# Fitting a helical minibinder to a DUF6917 domain

A tyrosine sat on a loop of the target, a DUF6917 domain-containing protein from Actinoplanes, where it met two helices of a 75-residue minibinder.

Target sequence: MNPHEDGPKRVVEAVLVKVLTHRRDDRGMTLESYASRCVRRGEVHELLTTDHEYTDPRMDRVSFLGFAEVTTAGVLDRGDEVLAGDRVIGTVLGFDACHFPNHYNILIRRDTPVTGPELGLTPEAAISFRQARGS

Starting binder: MKQVSNLKKHIKDYIRNEIESGKLKPEDKEYAIGRLKIAIKDIDNAMEVFDDDEEILYHLRRFKGYVERVLKKLQ

That tyrosine was Y34, and the target strand just beyond it led past R37 and C38 to R40. All structures and outcomes here were computed predictions, not measurements. Each mutant was compared with the parent, meaning the best design up to that point.

## The rim around target E32 and S33

The first mutant was V4Y+R35K. Binder V4 had packed against target E5 and shared a backbone hydrogen bond with it, while binder R35 formed a salt bridge with target E32. Modelled in complex with the target, this variant seemed a weaker binder. Y4 still contacted E5 and K35 kept the bridge, but the backbone bond disappeared, as did a hydrogen bond from binder Y31 to target S33. Preserving the charge pair was apparently not enough.

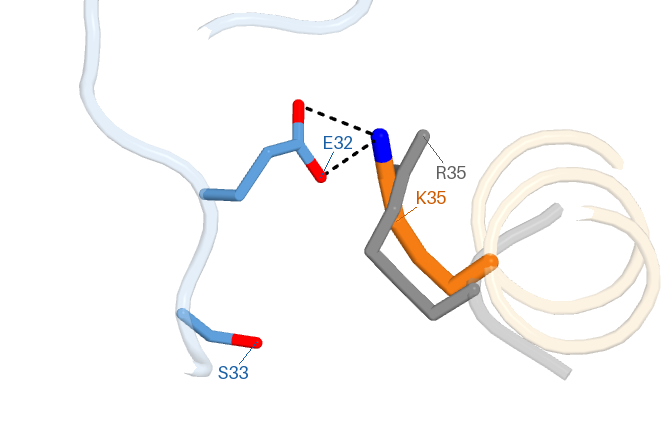
R35K beside target E32 and S33, with the old side chain gray, the new one orange and target residues blue. In every panel, a dashed line is a polar contact in that particular model; the text counts only contacts that most of the models share.

Y31F+V49I changed that hydrogen-bonding tyrosine and a valine that rested on target R10 and A73. With these edits in place, the binder was predicted to bind worse. F31, lacking the hydroxyl, had no stable contact, and I49 touched target A73 and G74 instead. Either the missing bond or the extra bulk could have been responsible.

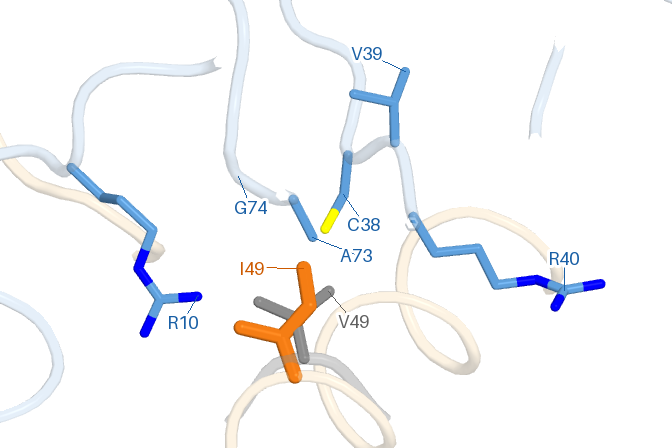
V49I among target R10, C38, A73 and G74.

## The centre, along target R37 and C38

In K2L+D42V, binder K2 had only grazed the target, whereas D42 lay against target R37 and hydrogen-bonded to Y34 and the C38 backbone. The complex was predicted to hold less tightly than the parent's. L2 remained peripheral and V42 merely brushed R37. Valine's side chain cannot hydrogen-bond, which probably suited this polar spot poorly.

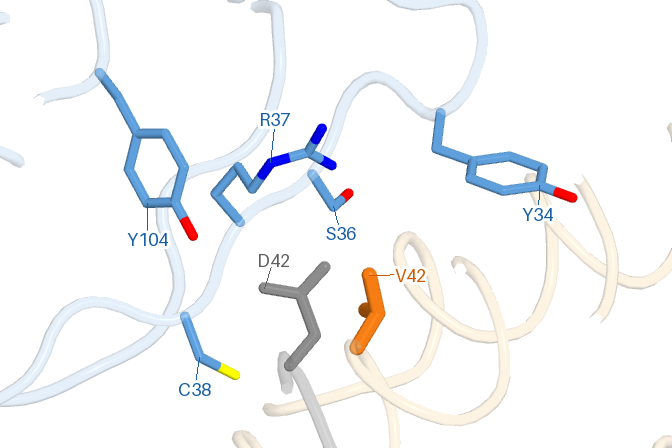
D42V near target Y34, R37 and C38.

K2V+I38K altered the same peripheral lysine along with binder I38, which packed against target R37 and F100. The pair made predicted binding far weaker, and no reliable bound arrangement emerged. Putting a positive charge between an arginine and an aromatic ring, in place of a hydrophobic side chain, was the likelier cause.

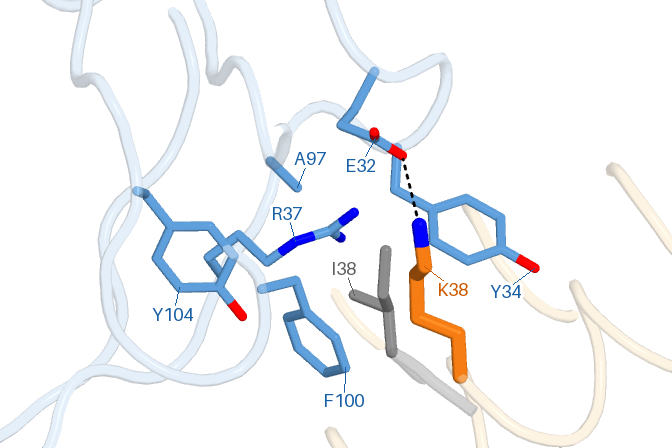
I38K beside target Y34, R37 and F100.

A46T+E48D involved binder A46, in faint contact with target C38, and E48, which packed and formed a salt bridge with target R40. The modelled variant appeared to be a weaker binder. T46 packed on C38, and the shorter D48 kept the bridge without the packing. Farther off, bonds from binder H10 to target S36 and binder Y31 to target S33 vanished, so reduced reach may have been only part of the cost.

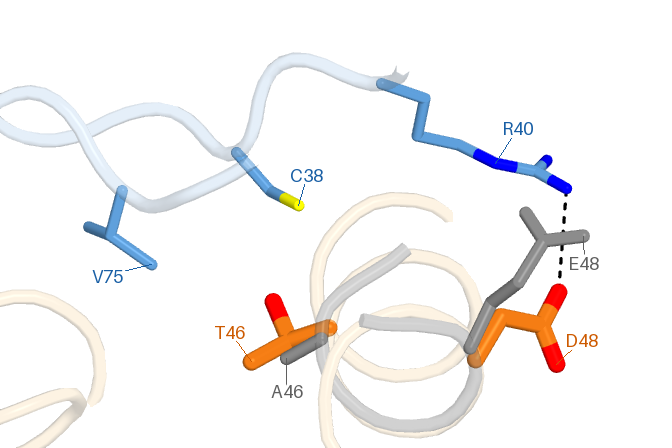
E48D and A46T with target C38, R40 and V75.

## The ends of the helices

V4N+F50G replaced the binder valine at target E5 and a loop phenylalanine with no consistent target contact. With both in place, the model suggested far worse binding and could not place the binder with confidence. The old contacts explained little, although glycine may have loosened the binder's own fold.

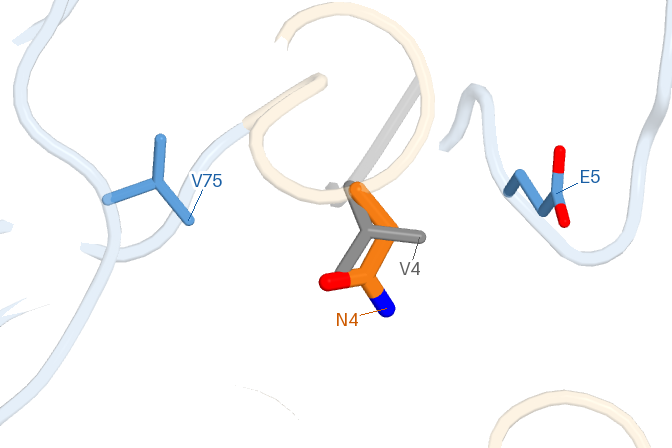
V4N, laid onto the parent's pose, with target E5 and V75.

## The patch at target Y34 and F100

Y14W+I38T changed binder Y14, which leaned on target S33, and the isoleucine against target R37 and F100. This complex was computed to be less tightly bound than the parent's. W14 hydrogen-bonded to S33 and packed on target Y34, but T38 only skimmed R37 and P101, and binder K41 lost its packing on F100. The smaller, more polar threonine probably left this patch underfilled.

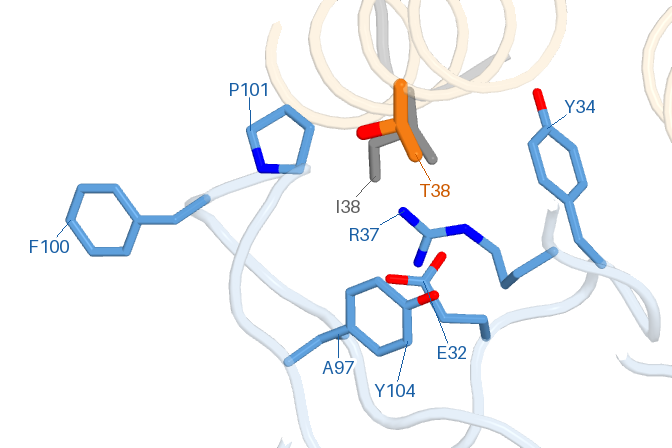
I38T among target R37, F100 and P101.

I38A+E48K removed that isoleucine again, together with the binder glutamate paired with target R40. These edits weakened predicted binding greatly, leaving no dependable pose. Both were plausible culprits: alanine offered little to pack with, and lysine faced R40 with a like charge.

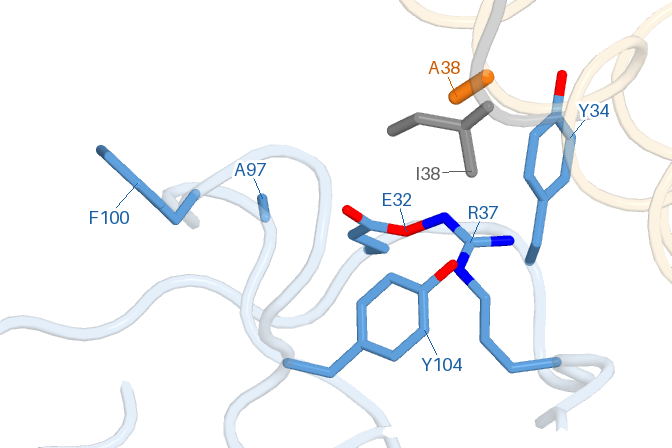
I38A beside target Y34, R37 and F100.

## The flank around target R40

In Q3I+N45Y, binder Q3 had packed on target P8 and K9. Binder N45 had nestled against target C38 and R40, hydrogen-bonding to the C38 backbone and E43. In the model, the variant looked a much weaker binder, with no trustworthy placement. A tyrosine ring may have been too large for that polar niche, though the position 3 edit could also have contributed.

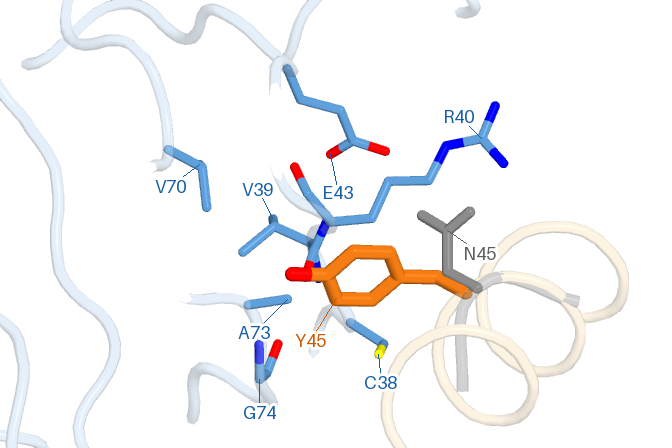
N45Y, laid onto the parent's pose, near target C38, R40 and E43.

I11K+E48A changed binder I11, which packed on target Y34, and the glutamate at target R40. Carrying both, the binder was expected to bind far worse, and its position became uncertain. The mutant put a charge at a hydrophobic contact and removed an acid from a salt bridge, so either edit might have sufficed.

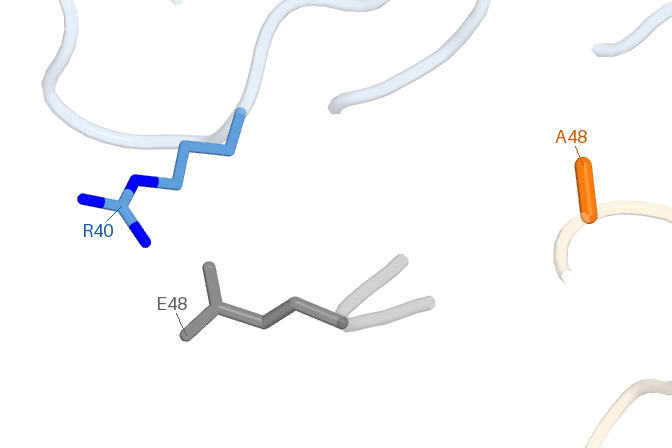
E48A, laid onto the parent's pose, opposite target R40.

S5A+V49Q replaced binder S5, which touched target E5 and hydrogen-bonded to D6, and the valine on target R10 and A73. The complex was predicted to be much looser than the parent's, without a convincing pose. Alongside the earlier isoleucine mutant, this hinted that position 49 preferred a compact nonpolar residue, but the loss of the serine hydroxyl clouded that reading.

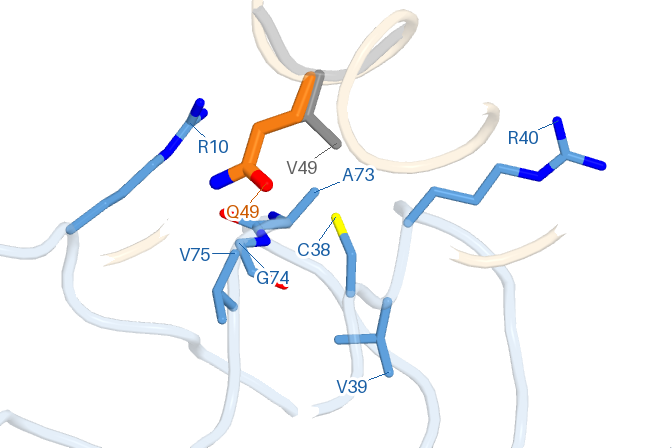
V49Q, laid onto the parent's pose, among target R10, C38 and A73.

## From target S33 along the strand

I11L+Y31L changed the binder residues that packed on target Y34 and hydrogen-bonded to target S33, respectively. The edits made computed binding weaker. L11 still packed on Y34, but the backbone bond from binder A39 to that tyrosine was gone, and L31 made no lasting contact. As with F31, the missing hydroxyl was a reasonable suspect.

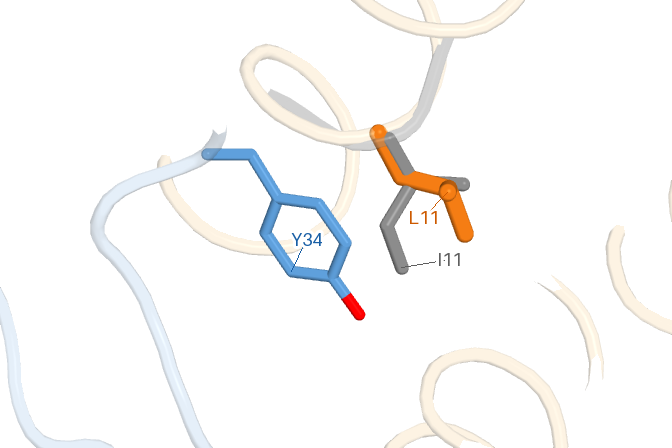
I11L against target Y34.

D42N+N45D moved a negative charge one turn along the binder's second helix. Both old residues had bonded to the target C38 backbone, D42 also reaching target Y34 and N45 target E43. Modelled with the target, this variant was seemingly a stronger binder, and it became the parent. N42 kept the C38 bond and the R37 packing but gave up the Y34 bond. D45 lost its hydrogen bonds and gained a salt bridge with target R40, which may have outweighed its closeness to the acidic E43. Binder R35 also gained bonds to target S33 and Y34, so the benefit need not have been local.

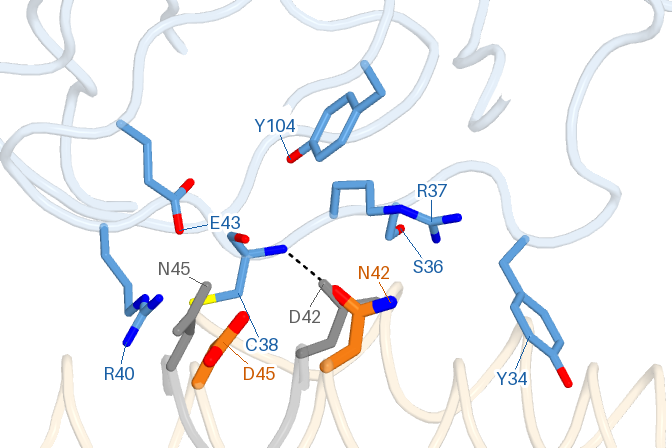
N45D and D42N along target R37, C38, R40 and E43.

## The first helix and the target's loops

Next came Q3D+R35Q. In the new parent, binder Q3 packed on target K9 and bonded to the R10 backbone, while binder R35 bridged to target E32 and hydrogen-bonded to S33 and Y34. With this pair in place, predicted binding was far worse and the pose unresolved. Glutamine could not keep the salt bridge, but this mutant alone could not show whether that mattered.

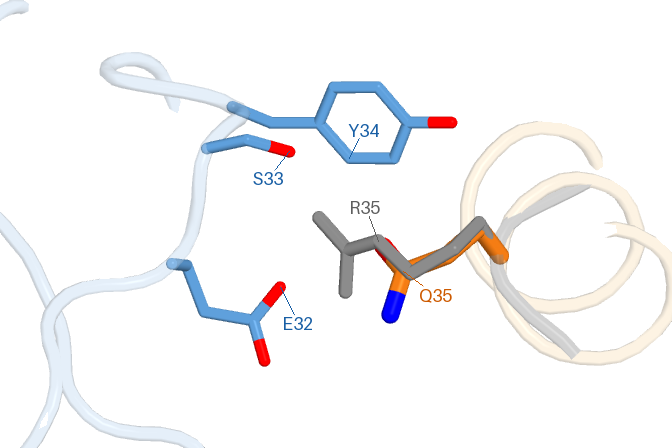
R35Q, laid onto the parent's pose, beside target E32, S33 and Y34.

M1S+Q3E changed binder M1, whose backbone bonded to target E5, and the glutamine at target K9 and R10. The complex was computed to bind much less tightly than the parent's, and no credible pose was found. An acid near those basic residues looked chemically reasonable, and the old contacts offered no clear explanation.

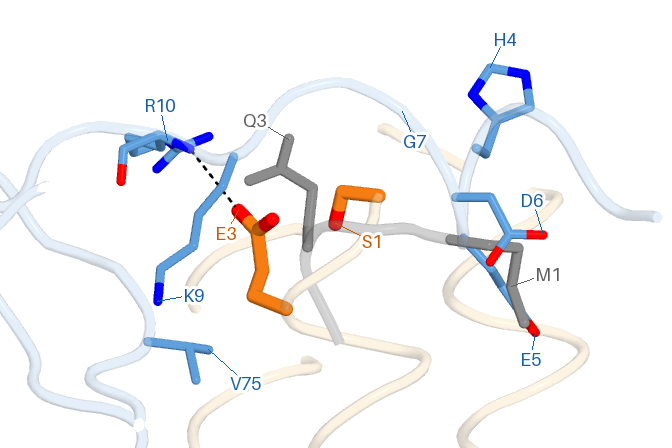
Q3E and M1S near target E5, K9 and R10.

K8V+R35Q paired a binder lysine that no longer had a regular target contact with the arginine at target E32, S33 and Y34. Together they made predicted binding stronger, and both were carried forward. V8 made no stable contact either. Q35 hydrogen-bonded to E32 and retained the packing and backbone bond with Y34, while binder Y14 and Y31 regained their contacts with S33. The salt bridge was therefore dispensable here, and R35Q alone was unlikely to explain the earlier collapse.

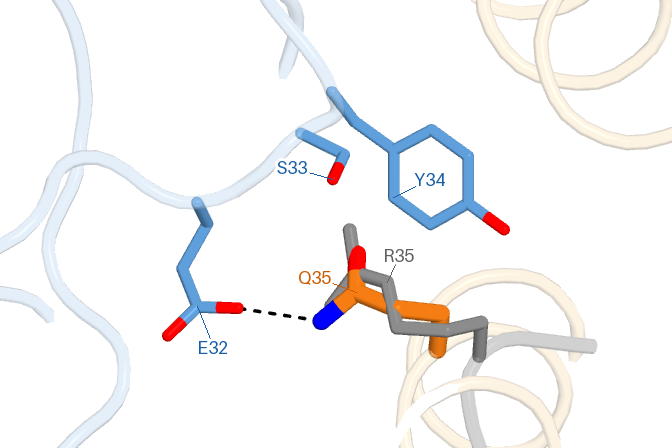
R35Q with target E32, S33 and Y34.

Q3D+N42Q revisited binder Q3, still at target K9 and R10, and N42, which now packed on target R37 and bonded to Y104 and the C38 backbone. With these edits, the binder was predicted to bind better, and the mutant became the parent. D3 and Q42 kept the same contacts, which left the gain unexplained. The longer amide may have reached its partners more comfortably, but neither edit was tested alone.

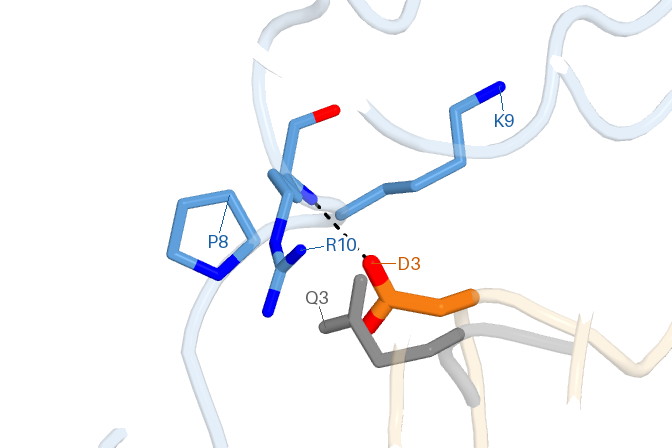
Q3D beside target P8, K9 and R10.

## The whole interface

That last mutant was the best overall, with a confidently modelled interface and far better predicted binding than the start. It differed from the starting binder by Q3D+K8V+R35Q+D42Q+N45D.

Final binder: MKDVSNLVKHIKDYIRNEIESGKLKPEDKEYAIGQLKIAIKQIDDAMEVFDDDEEILYHLRRFKGYVERVLKKLQ

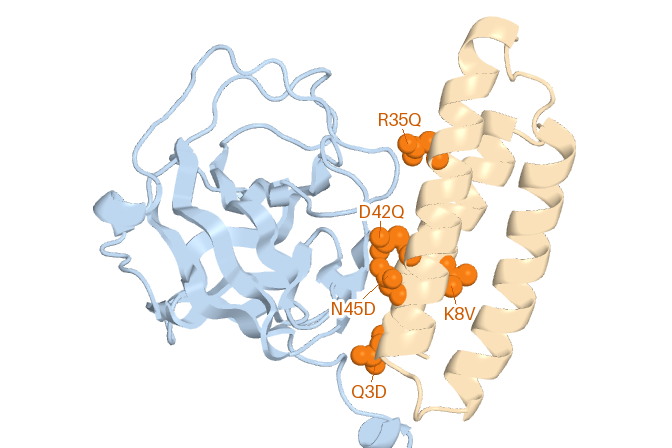
The final complex, with the target pale blue, the binder pale orange and side chains that differ from the start as orange spheres.

Because edits always came in pairs, the preferences at individual positions remained inferences. The predictions favored hydrophobic packing around target Y34 and F100, supplied by binder I11 and I38, with Y14 and A39 alongside. They also favored a tyrosine at binder position 31, whose hydroxyl could reach target S33. A neutral glutamine served at binder position 35, against target Y34.

Along the strand, the models favored an amide at binder position 42 to bond with the target's C38 backbone and Y104. Target R40 was best met by acids, binder D45 and E48, with compact V49 packing nearby on target C38, R40 and A73.

The predictions disfavored mutants with lysine at binder positions 11, 38 or 48, a smaller residue at 38 or 48, valine at 42, a bulky ring at 45, a larger residue at 49, or no hydroxyl at 31. They also argued against dismissing an edit after one pairing: Q3D and R35Q fared very poorly together at first, yet both belonged to the design with the strongest predicted binding.